# Fitting a minibinder to the edge of a ubiquitin-like domain

A phenylalanine sits where a strand of the target meets a helix, in a hydrophobic patch bordered by charged side chains. The target is a ubiquitin-like domain-containing protein from Nosematidae, and its partner is a 69-residue minibinder.

Target sequence: MGDNSKINDQEKITLKIQDQDGSTLEFKVKKNVTFRKILKTFADNVHKNPNELRLTFNGKVLGLDETPDLRNMEDGDELEVFALQVGGSYIKYFFYLFFMIDFFHKTR

Starting binder sequence: PISVEFDGDRIIVDVILPSYAAARAAGMTGRQIRRSDRRDIRNGRNLARRLRRENPAAKVEFHIRRLPD

Predicted starting complex, target first:
């Protein structure tokens, strides 16, 4: 019984994901997991359609077929989820919502 | 918080409860701690149930643990 497929104990990292409504999840994943899988799981948690969401890192939208390896992510990195509802400057609303979410996380 | 780990065909949902010391340092009463714990456990269990429904080929595990002081 030679099962050599094991392996992998590839190092996993923890990514912290939150959305503009203050929902959060931590994901412990190998660096070759796709963001598609991460976003789908987050969308399941908040009962939303992943096609209506975007996953960002440092204000930049991540491609769903990309991986943490490709983006040189490290343990503890934080990602944000945004819903695309209207055309406009999401950067400004992103900053405002991030501040409000962080403030509410501390107080309640 | 709730943590999700992907491990091959397994999806592991962990409800990680803060230590009692950390919760008290944040100003929570015992009643508030129990209510927060129950809410997190319920949300994690619901997530695991939804993950099983949306990912029928996956093996979904659900665990609860409290952080040490």
């Amino acid at each position: 019984m030679g099962d050599n497929s094991k392996i992998n104990d590839q190092e996993k990292i923890t990514l912290k994901i939150q959305d503009q409504d203050g929902s959060t999840l931590e994901f412990k994943v190998k660096k070759n997991v796709t963001f598609r899988k991460i976003l789908k799981t987050f969308a399941d948690n908040v009962h939303k359609n992943p096609n209506e969401l975007r996953l960002t890192f440092n204000g930049k939208v991540l491609g769903l077929d990309e991986t943490p390896d490709l983006r040189n992510m490290e343990d503890g990195d934080e990602l944000e989820v945004f819903a695309l509802q209207v055309g406009g400057s999401y950067i400004k609303y992103f900053f405002y919502l991030f501040f409000m979410i962080d403030f509410f996380h501390k107080t309640r | 918080p709730i943590s999700v780990e992907f491990d091959g065909d397994r999806i592991i949902v962990d409800v990680i409860l803060p230590s009692y010391a950390a919760a008290r340092a944040a100003g929570m009463t015992g009643r508030q701690i129990r209510r927060s714990d129950r809410r997190d456990i319920r949300n994690g269990r619901n997530l695991a149930r939804r993950l099983r429904r949306e990912n029928p080929a996956a093996k979904v595990e659900f665990h609860i643990r409290r952080l040490p002081d």

Every structure and effect here is computed, and none rests on a binding measurement.

The binder's first strand pairs with the target's strand at Glu26 and Lys28, while its second helix lies against the target's helix. All changes are in the binder. Each mutant is built from, and compared with, the best design so far, called the template.

## Mutant 1

Problem: Ser3, in the first strand, grazes target Glu26. Leu47, in the second helix, rests against target Asp44 and Asn45. What do Ser3→Tyr and Leu47→Val do?

Solution: They are predicted to destabilize the complex greatly, leaving no reliable binding arrangement. Valine is shorter and less suited to helices, which may contribute, but neither change is tested alone.

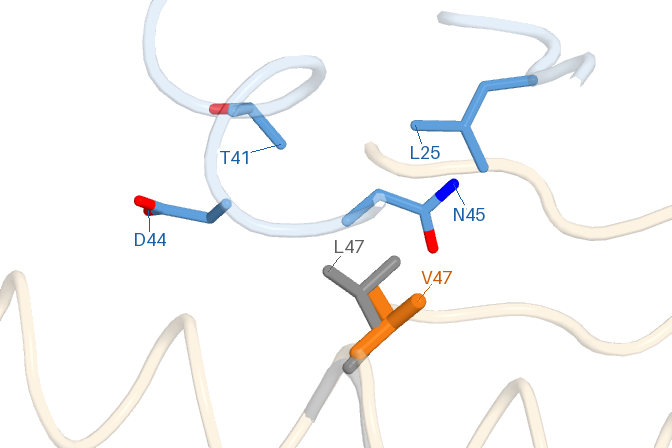
Leu47→Val overlaid on the template's pose near target Leu25, Asp44 and Asn45, with the old side chain gray, the new one orange and target residues blue. Only one of the repeated predictions is pictured each time, with dashes for its possible hydrogen bonds; the text counts only contacts that most of the models share.

## Mutant 2

Problem: Asp7 forms a salt bridge with target Lys12, and Arg50 hydrogen-bonds to target His47 and the backbone of Asp44. What follows from Asp7→Tyr and Arg50→Leu?

Solution: Severe destabilization is predicted, with no dependable placement of the binder. Tyrosine lacks the charge and leucine the hydrogen-bond donors, so both ends of the interface probably lose a polar anchor.

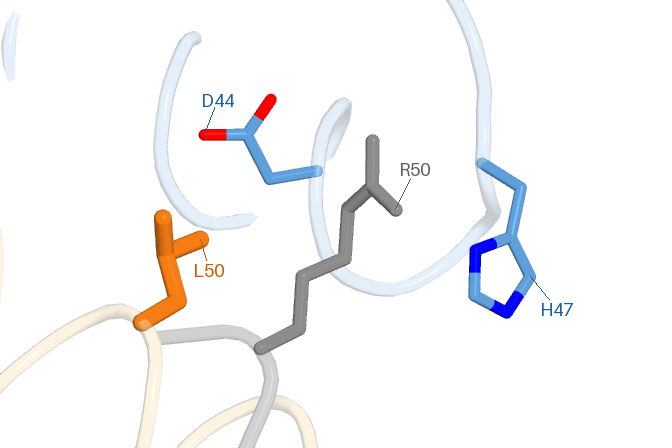
Arg50→Leu beside target Asp44 and His47.

## Mutant 3

Problem: Ile2 touches target Leu25 and pairs with the Glu26 backbone. Glu5 lies against target Lys28 and salt-bridges to Lys12, while Leu51 meets target Thr41. How do Ile2→Leu, Glu5→Gln and Leu51→Ile fare?

Solution: The complex is predicted to be far less stable, and its geometry becomes uncertain. Glutamine gives up a charge between two lysines, and swapping leucine and isoleucine moves a branch point, which may disturb packing.

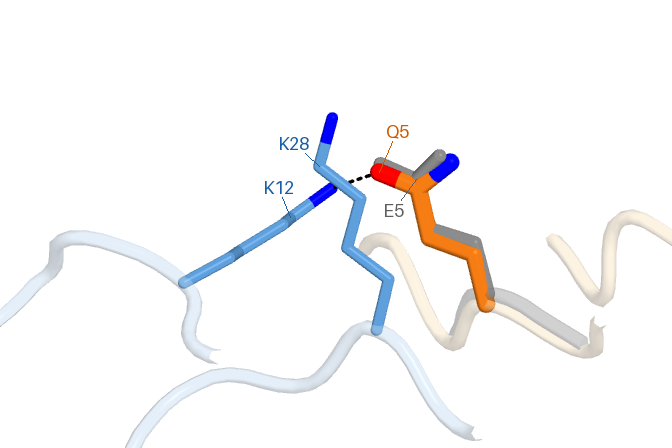
Glu5→Gln with target Lys12 and Lys28.

## Mutant 4

Problem: Ser3 only brushes target Glu26, and His63, in the third strand, has no lasting target contact. What comes of Ser3→Arg and His63→Tyr?

Solution: This pair is predicted to stabilize the complex and becomes the template. Arg3 lies along target Glu26 and Lys28 and forms a salt bridge with Glu26, while Tyr63 stays off the interface. Arginine's reach and charge offer the likeliest explanation, though Tyr63 could help through the fold.

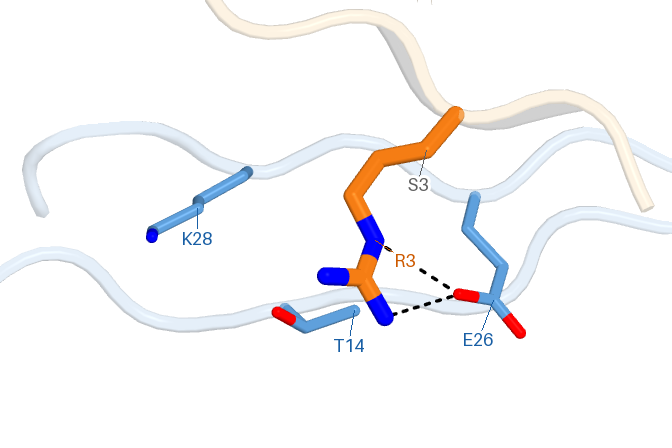
Ser3→Arg near target Thr14, Glu26 and Lys28.

## Mutant 5

Problem: Asp7 pairs with target Lys12, and helical Gln32 has no target partner. Glu54 now salt-bridges to target Lys40, close to the like-charged Asp44. What is the effect of Asp7→Leu, Gln32→Leu and Glu54→Thr?

Solution: The prediction is a large destabilization. Leu7 merely skims target Lys12, Thr54 hardly reaches Lys40 or Asp44, and Leu32 makes no contact. Losing the salt bridges plausibly outweighs any relief from repulsion.

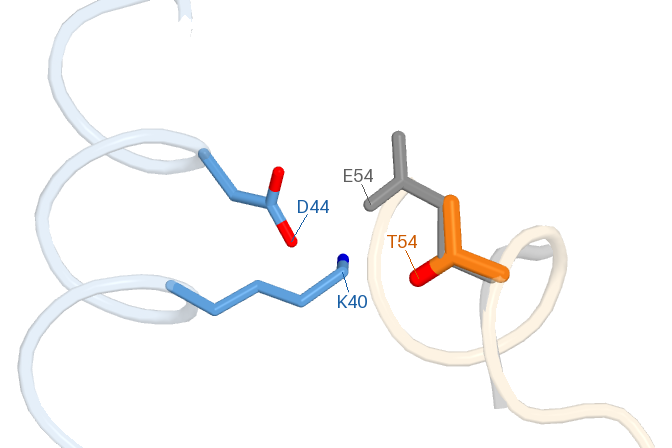
Glu54→Thr beside target Lys40 and Asp44.

## Mutant 6

Problem: Leu47 rests against target Leu25, Asp44 and Asn45. Arg50 touches target Asp44 and hydrogen-bonds to His47, and Glu54 pairs with target Lys40. How does the complex respond to Leu47→Met, Arg50→Gln and Glu54→Ser?

Solution: It is predicted to be strongly destabilized. Met47 loses target Asp44, Gln50 loses target His47, and Ser54 loses contact altogether. Binder Val4 and Leu51 also part from target Thr41, suggesting that the fit loosens beyond the changed positions.

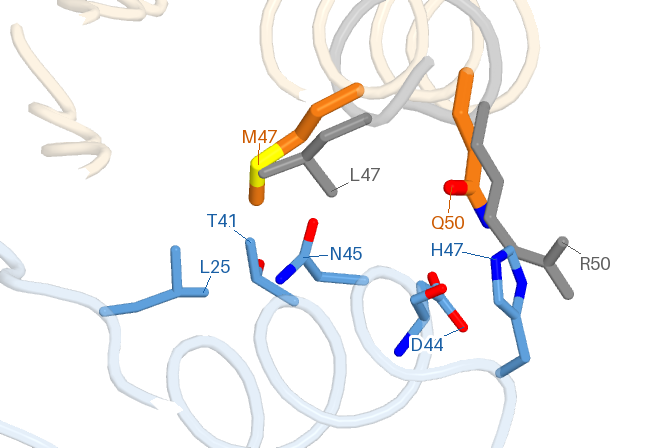
Leu47→Met and Arg50→Gln among target Leu25, Thr41, Asp44, Asn45 and His47.

## Mutant 7

Problem: Glu5 contacts target Lys12 and Lys28, Glu54 pairs with target Lys40, and helical Arg35 is off the interface. What happens with Glu5→Asp, Arg35→Thr and Glu54→Trp?

Solution: Together they are predicted to destabilize the complex sharply, and no trustworthy arrangement emerges. Aspartate keeps the charge but may fall short of the lysines, while tryptophan puts a bulky neutral ring in place of a salt bridge.

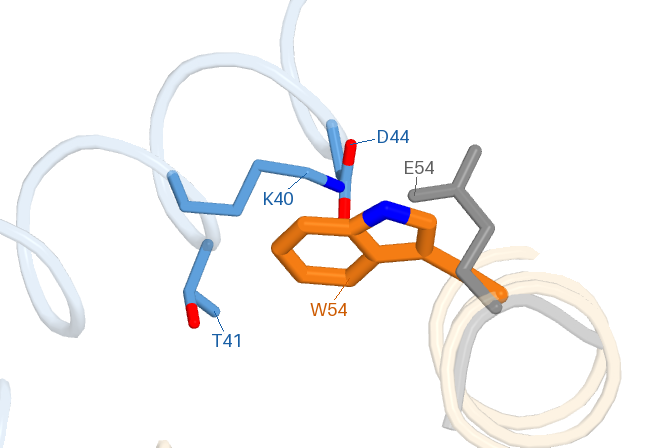
Glu54→Trp overlaid on the template's pose near target Lys40, Thr41 and Asp44.

## Mutant 8

Problem: Val4 pairs with the backbone of target Glu26 and Lys28 and nestles against Phe27 and Thr41. Glu5 meets target Lys12 and Lys28. What do Val4→Tyr and Glu5→Tyr bring?

Solution: They bring a major predicted destabilization, with the binder's position unresolved. Tyrosine may be too large for valine's space, prying the strands apart, and Tyr5 cannot keep the salt bridge.

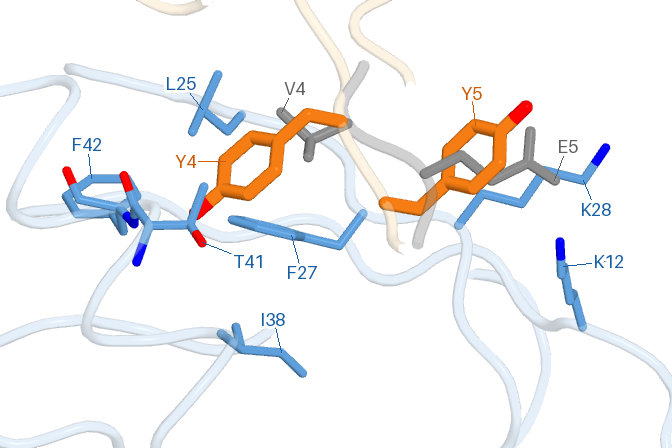
Val4→Tyr and Glu5→Tyr overlaid on the template's pose near target Lys12, Phe27, Lys28 and Thr41.

## Mutant 9

Problem: Ala21, in the first helix, and Asp40 and Asn46, in the second, have no persistent target contacts. What results from Ala21→Arg, Asp40→Glu and Asn46→Arg?

Solution: The trio is predicted to stabilize the complex and is carried forward. The new residues also stay clear of the target, so contacts do not explain the gain. Glutamate and arginine generally suit helices better than aspartate and asparagine, which might firm up the binder.

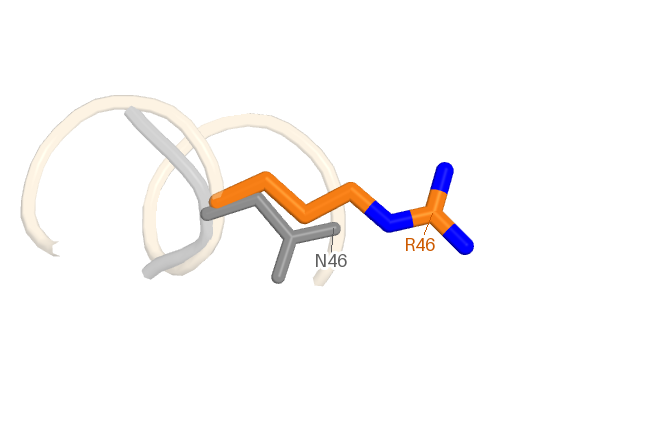
Asn46→Arg, with no target residue close enough to draw.

## Mutant 10

Problem: Arg3 lies along target Glu26 and Lys28, and Glu5 pairs with target Lys12. Phe6 sits against target Phe27, Val29, Lys37 and Thr41, its backbone bonded to Lys12 and Lys28. How do Arg3→His, Glu5→His and Phe6→Trp turn out?

Solution: The mutant is predicted to destabilize the complex heavily and has no well-defined binding mode. Mostly neutral histidines replace charges that complement the target, and tryptophan may overfill the hydrophobic patch.

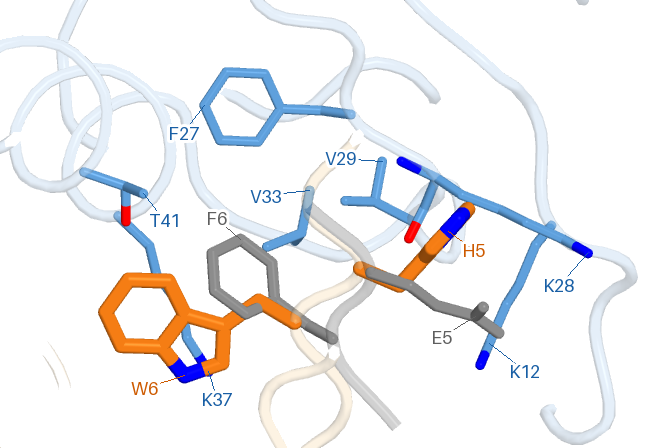
Phe6→Trp and Glu5→His overlaid on the template's pose near target Lys12, Phe27, Val29 and Lys37.

## Mutant 11

Problem: Val13 in the second strand, Gln32 in the second helix and Leu67 in a loop all lack regular target contacts. What do Val13→Ile, Gln32→Glu and Leu67→Arg do?

Solution: Predicted stability is essentially unchanged, so the template stays. The replacements remain off the interface, which probably explains the tolerance. Binder Val4 gains contact with target Leu25, without evident benefit.

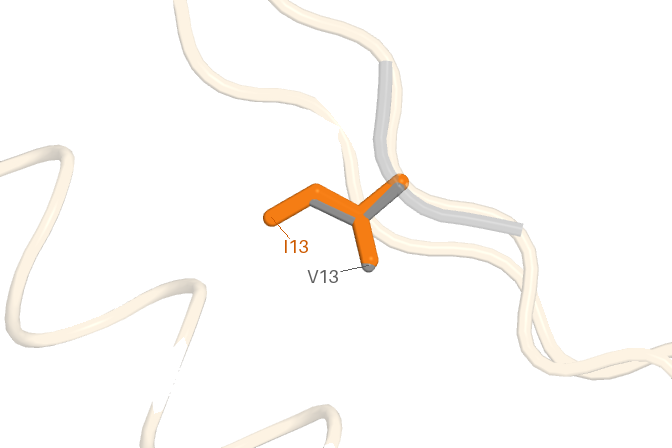
Val13→Ile, with no target residue near enough to show.

## Mutant 12

Problem: Asp7 pairs with target Lys12, Leu47 meets target Leu25, Asp44 and Asn45, and Arg50 leans on target Asp44. What follows from Asp7→Gly, Leu47→Val and Arg50→Lys?

Solution: A steep loss of stability is predicted, with no convincing docked structure. Glycine removes the salt bridge and may slacken the strand, while valine shortens the helix's reach. Lysine retains the charge, but its own effect is hidden among the others.

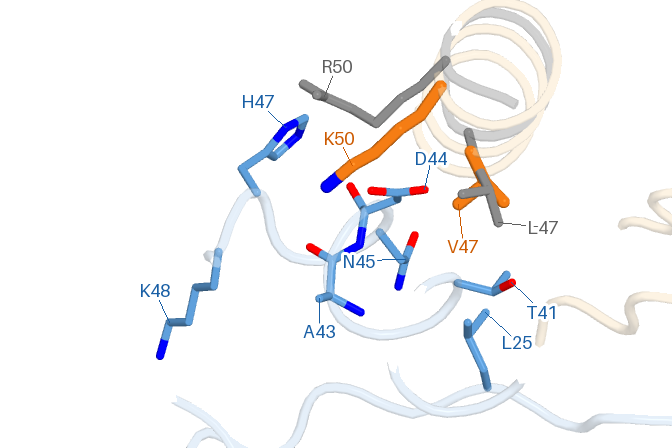
Leu47→Val and Arg50→Lys overlaid on the template's pose near target Leu25, Asp44, Asn45 and His47.

## Mutant 13

Problem: Val4 touches target Phe27 and Thr41, Leu47 touches target Leu25, Asp44 and Asn45, and Leu51 touches target Thr41. What is expected of Val4→Asp, Leu47→Pro and Leu51→Ala?

Solution: These changes are predicted to destabilize the complex drastically, leaving its shape in doubt. Each is a plausible cause: aspartate brings charge into a nonpolar spot, proline interrupts helical hydrogen bonding, and alanine may leave a gap.

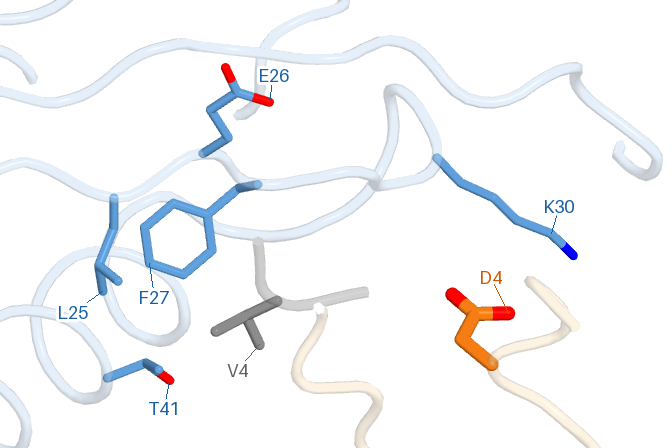
Val4→Asp overlaid on the template's pose near target Leu25, Glu26, Phe27 and Thr41.

## Mutant 14

Problem: Phe6 covers target Phe27, Val29, Lys37 and Thr41, and Glu54 pairs with target Lys40 near Asp44. How do Phe6→Asp and Glu54→Lys affect the complex?

Solution: Modelled stability falls far below the template's, and the binder cannot be placed reliably. Aspartate probably leaves the hydrophobic patch uncovered. Lys54 could attract target Asp44, but would repel Lys40.

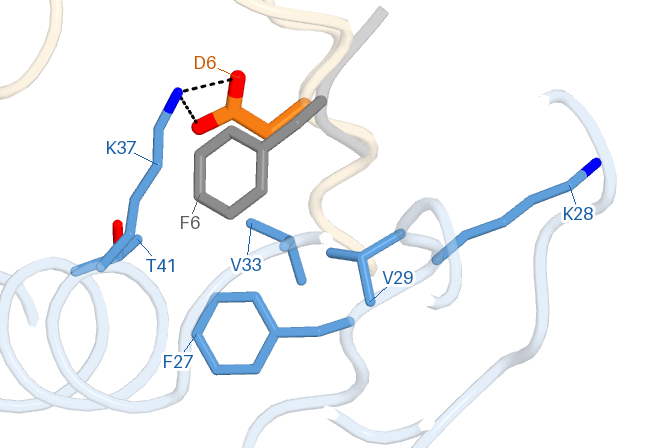
Phe6→Asp among target Phe27, Val29, Lys37 and Thr41.

## Mutant 15

Problem: Arg3 contacts target Glu26 and Lys28, Glu5 contacts target Lys12 and Lys28, and Phe6 occupies the patch at target Phe27. What comes of Arg3→Phe, Glu5→Trp and Phe6→Tyr?

Solution: Marked destabilization is predicted, without a credible bound structure. Aromatic residues favor strands, but at positions 3 and 5 they probably match the charged surface poorly. Tyrosine's hydroxyl may also lack room or a partner.

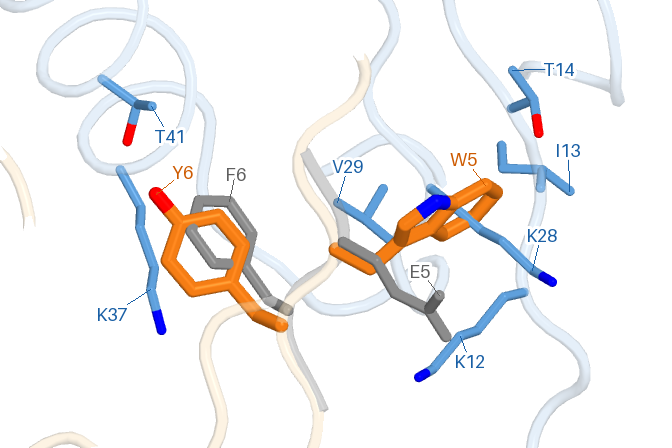
Phe6→Tyr and Glu5→Trp overlaid on the template's pose near target Lys12, Lys28, Val29 and Lys37.

## Mutant 16

Problem: Glu5 and Glu54 form salt bridges with target Lys12 and Lys40, respectively, and Leu47 lies against target Leu25, Asp44 and Asn45. How do Glu5→Gln, Leu47→Ile and Glu54→Lys perform?

Solution: They are predicted to destabilize the complex substantially, and no clear binding mode remains. Neither salt bridge can form, and isoleucine's branch near the backbone may fit the helix less well.

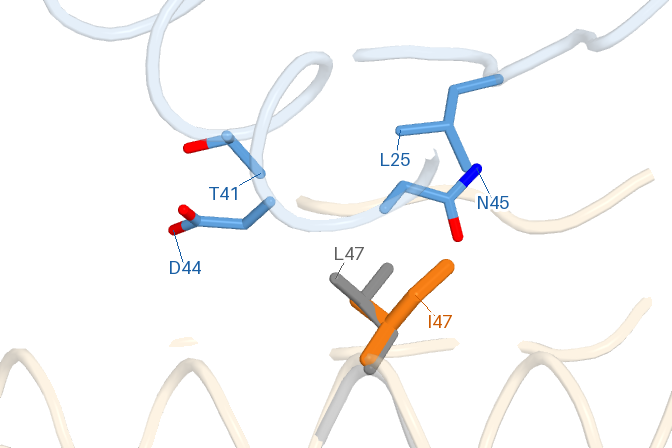
Leu47→Ile overlaid on the template's pose near target Leu25, Thr41, Asp44 and Asn45.

## Mutant 17

Problem: Phe6 contacts target Phe27, Val29, Lys37 and Thr41, Arg46 has no target partner, and Arg50 leans on target Asp44. What happens with Phe6→Leu, Arg46→Asn and Arg50→Ala?

Solution: The complex is predicted to become much less stable. Leu6 keeps its backbone bond to target Lys28 but loses the one to Lys12, and its side chain reaches only Val29. Ala50 scarcely meets target Asp44, and Asn46 makes no contact. Binder Val4 picks up target Leu25, apparently too little to offset the shrunken side chains.

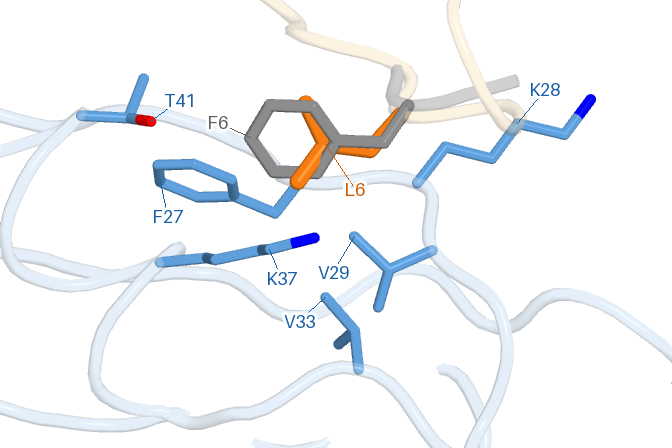
Phe6→Leu among target Phe27, Val29, Lys37 and Thr41.

## Mutant 18

Problem: Asn43 and Arg53, in the second helix, and Ala58, in a loop, make no sustained target contacts. What do Asn43→Ser, Arg53→Ala and Ala58→Asp do?

Solution: The combination is predicted to stabilize the complex and becomes the template. Ser43 lightly touches target Asn45, Ala53 and Asp58 stay off the interface, and binder Arg50 regains contact with target His47. Removing the neighboring Arg53 may let Arg50 settle, but no single change can be credited.

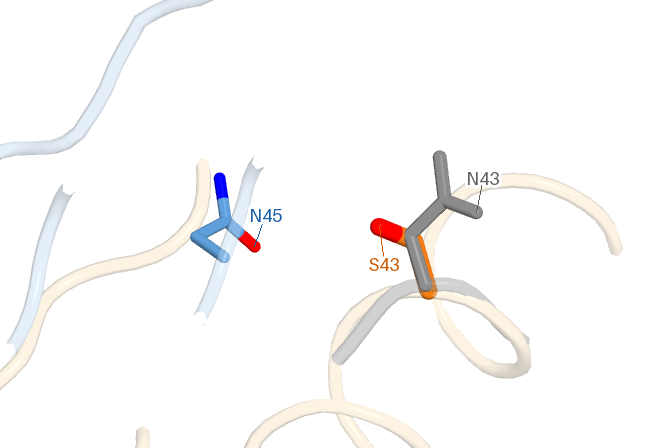
Asn43→Ser beside target Asn45.

## What this target wants from a binder

Mutant 18 is the best design overall, with a confidently modelled interface and far greater predicted stability of the complex than at the start. It carries Ser3→Arg, Ala21→Arg, Asp40→Glu, Asn43→Ser, Asn46→Arg, Arg53→Ala, Ala58→Asp and His63→Tyr.

Final binder sequence: PIRVEFDGDRIIVDVILPSYRAARAAGMTGRQIRRSDRREIRSGRRLARRLRAENPADKVEFYIRRLPD

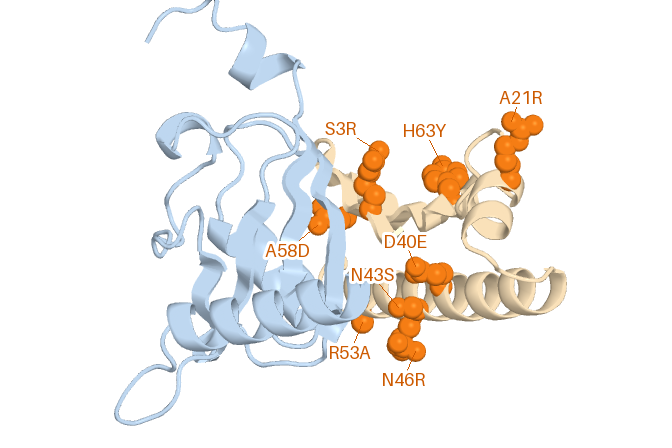
The final complex, with the target pale blue, the binder pale orange and side chains that differ from the start as orange spheres.

The predictions favor a binder strand that pairs with the backbone of target Glu26 and Lys28 and alternates hydrophobic and charged side chains. On one face, Ile2 meets target Leu25, compact Val4 meets target Phe27 and Thr41, and the ring of Phe6 covers target Phe27, Val29, Lys37 and Thr41. On the other, Arg3 complements target Glu26, while acidic Glu5 and Asp7 engage target Lys12.

Along the binder's helix, they favor leucine at 47 against target Leu25, Asp44 and Asn45, and leucine at 51 against target Thr41. Arg50 supplies reach and hydrogen bonds to target Asp44 and His47, and Glu54 pairs with target Lys40 despite the nearby Asp44.

Changes always come in groups here, so individual preferences remain inferences. The predictions argue against removing or reversing the interface charges, adding bulk or charge at 4, replacing Phe6, and reshaping the helical leucines. They favor keeping these contacts while seeking gains at the rim and in the supporting fold.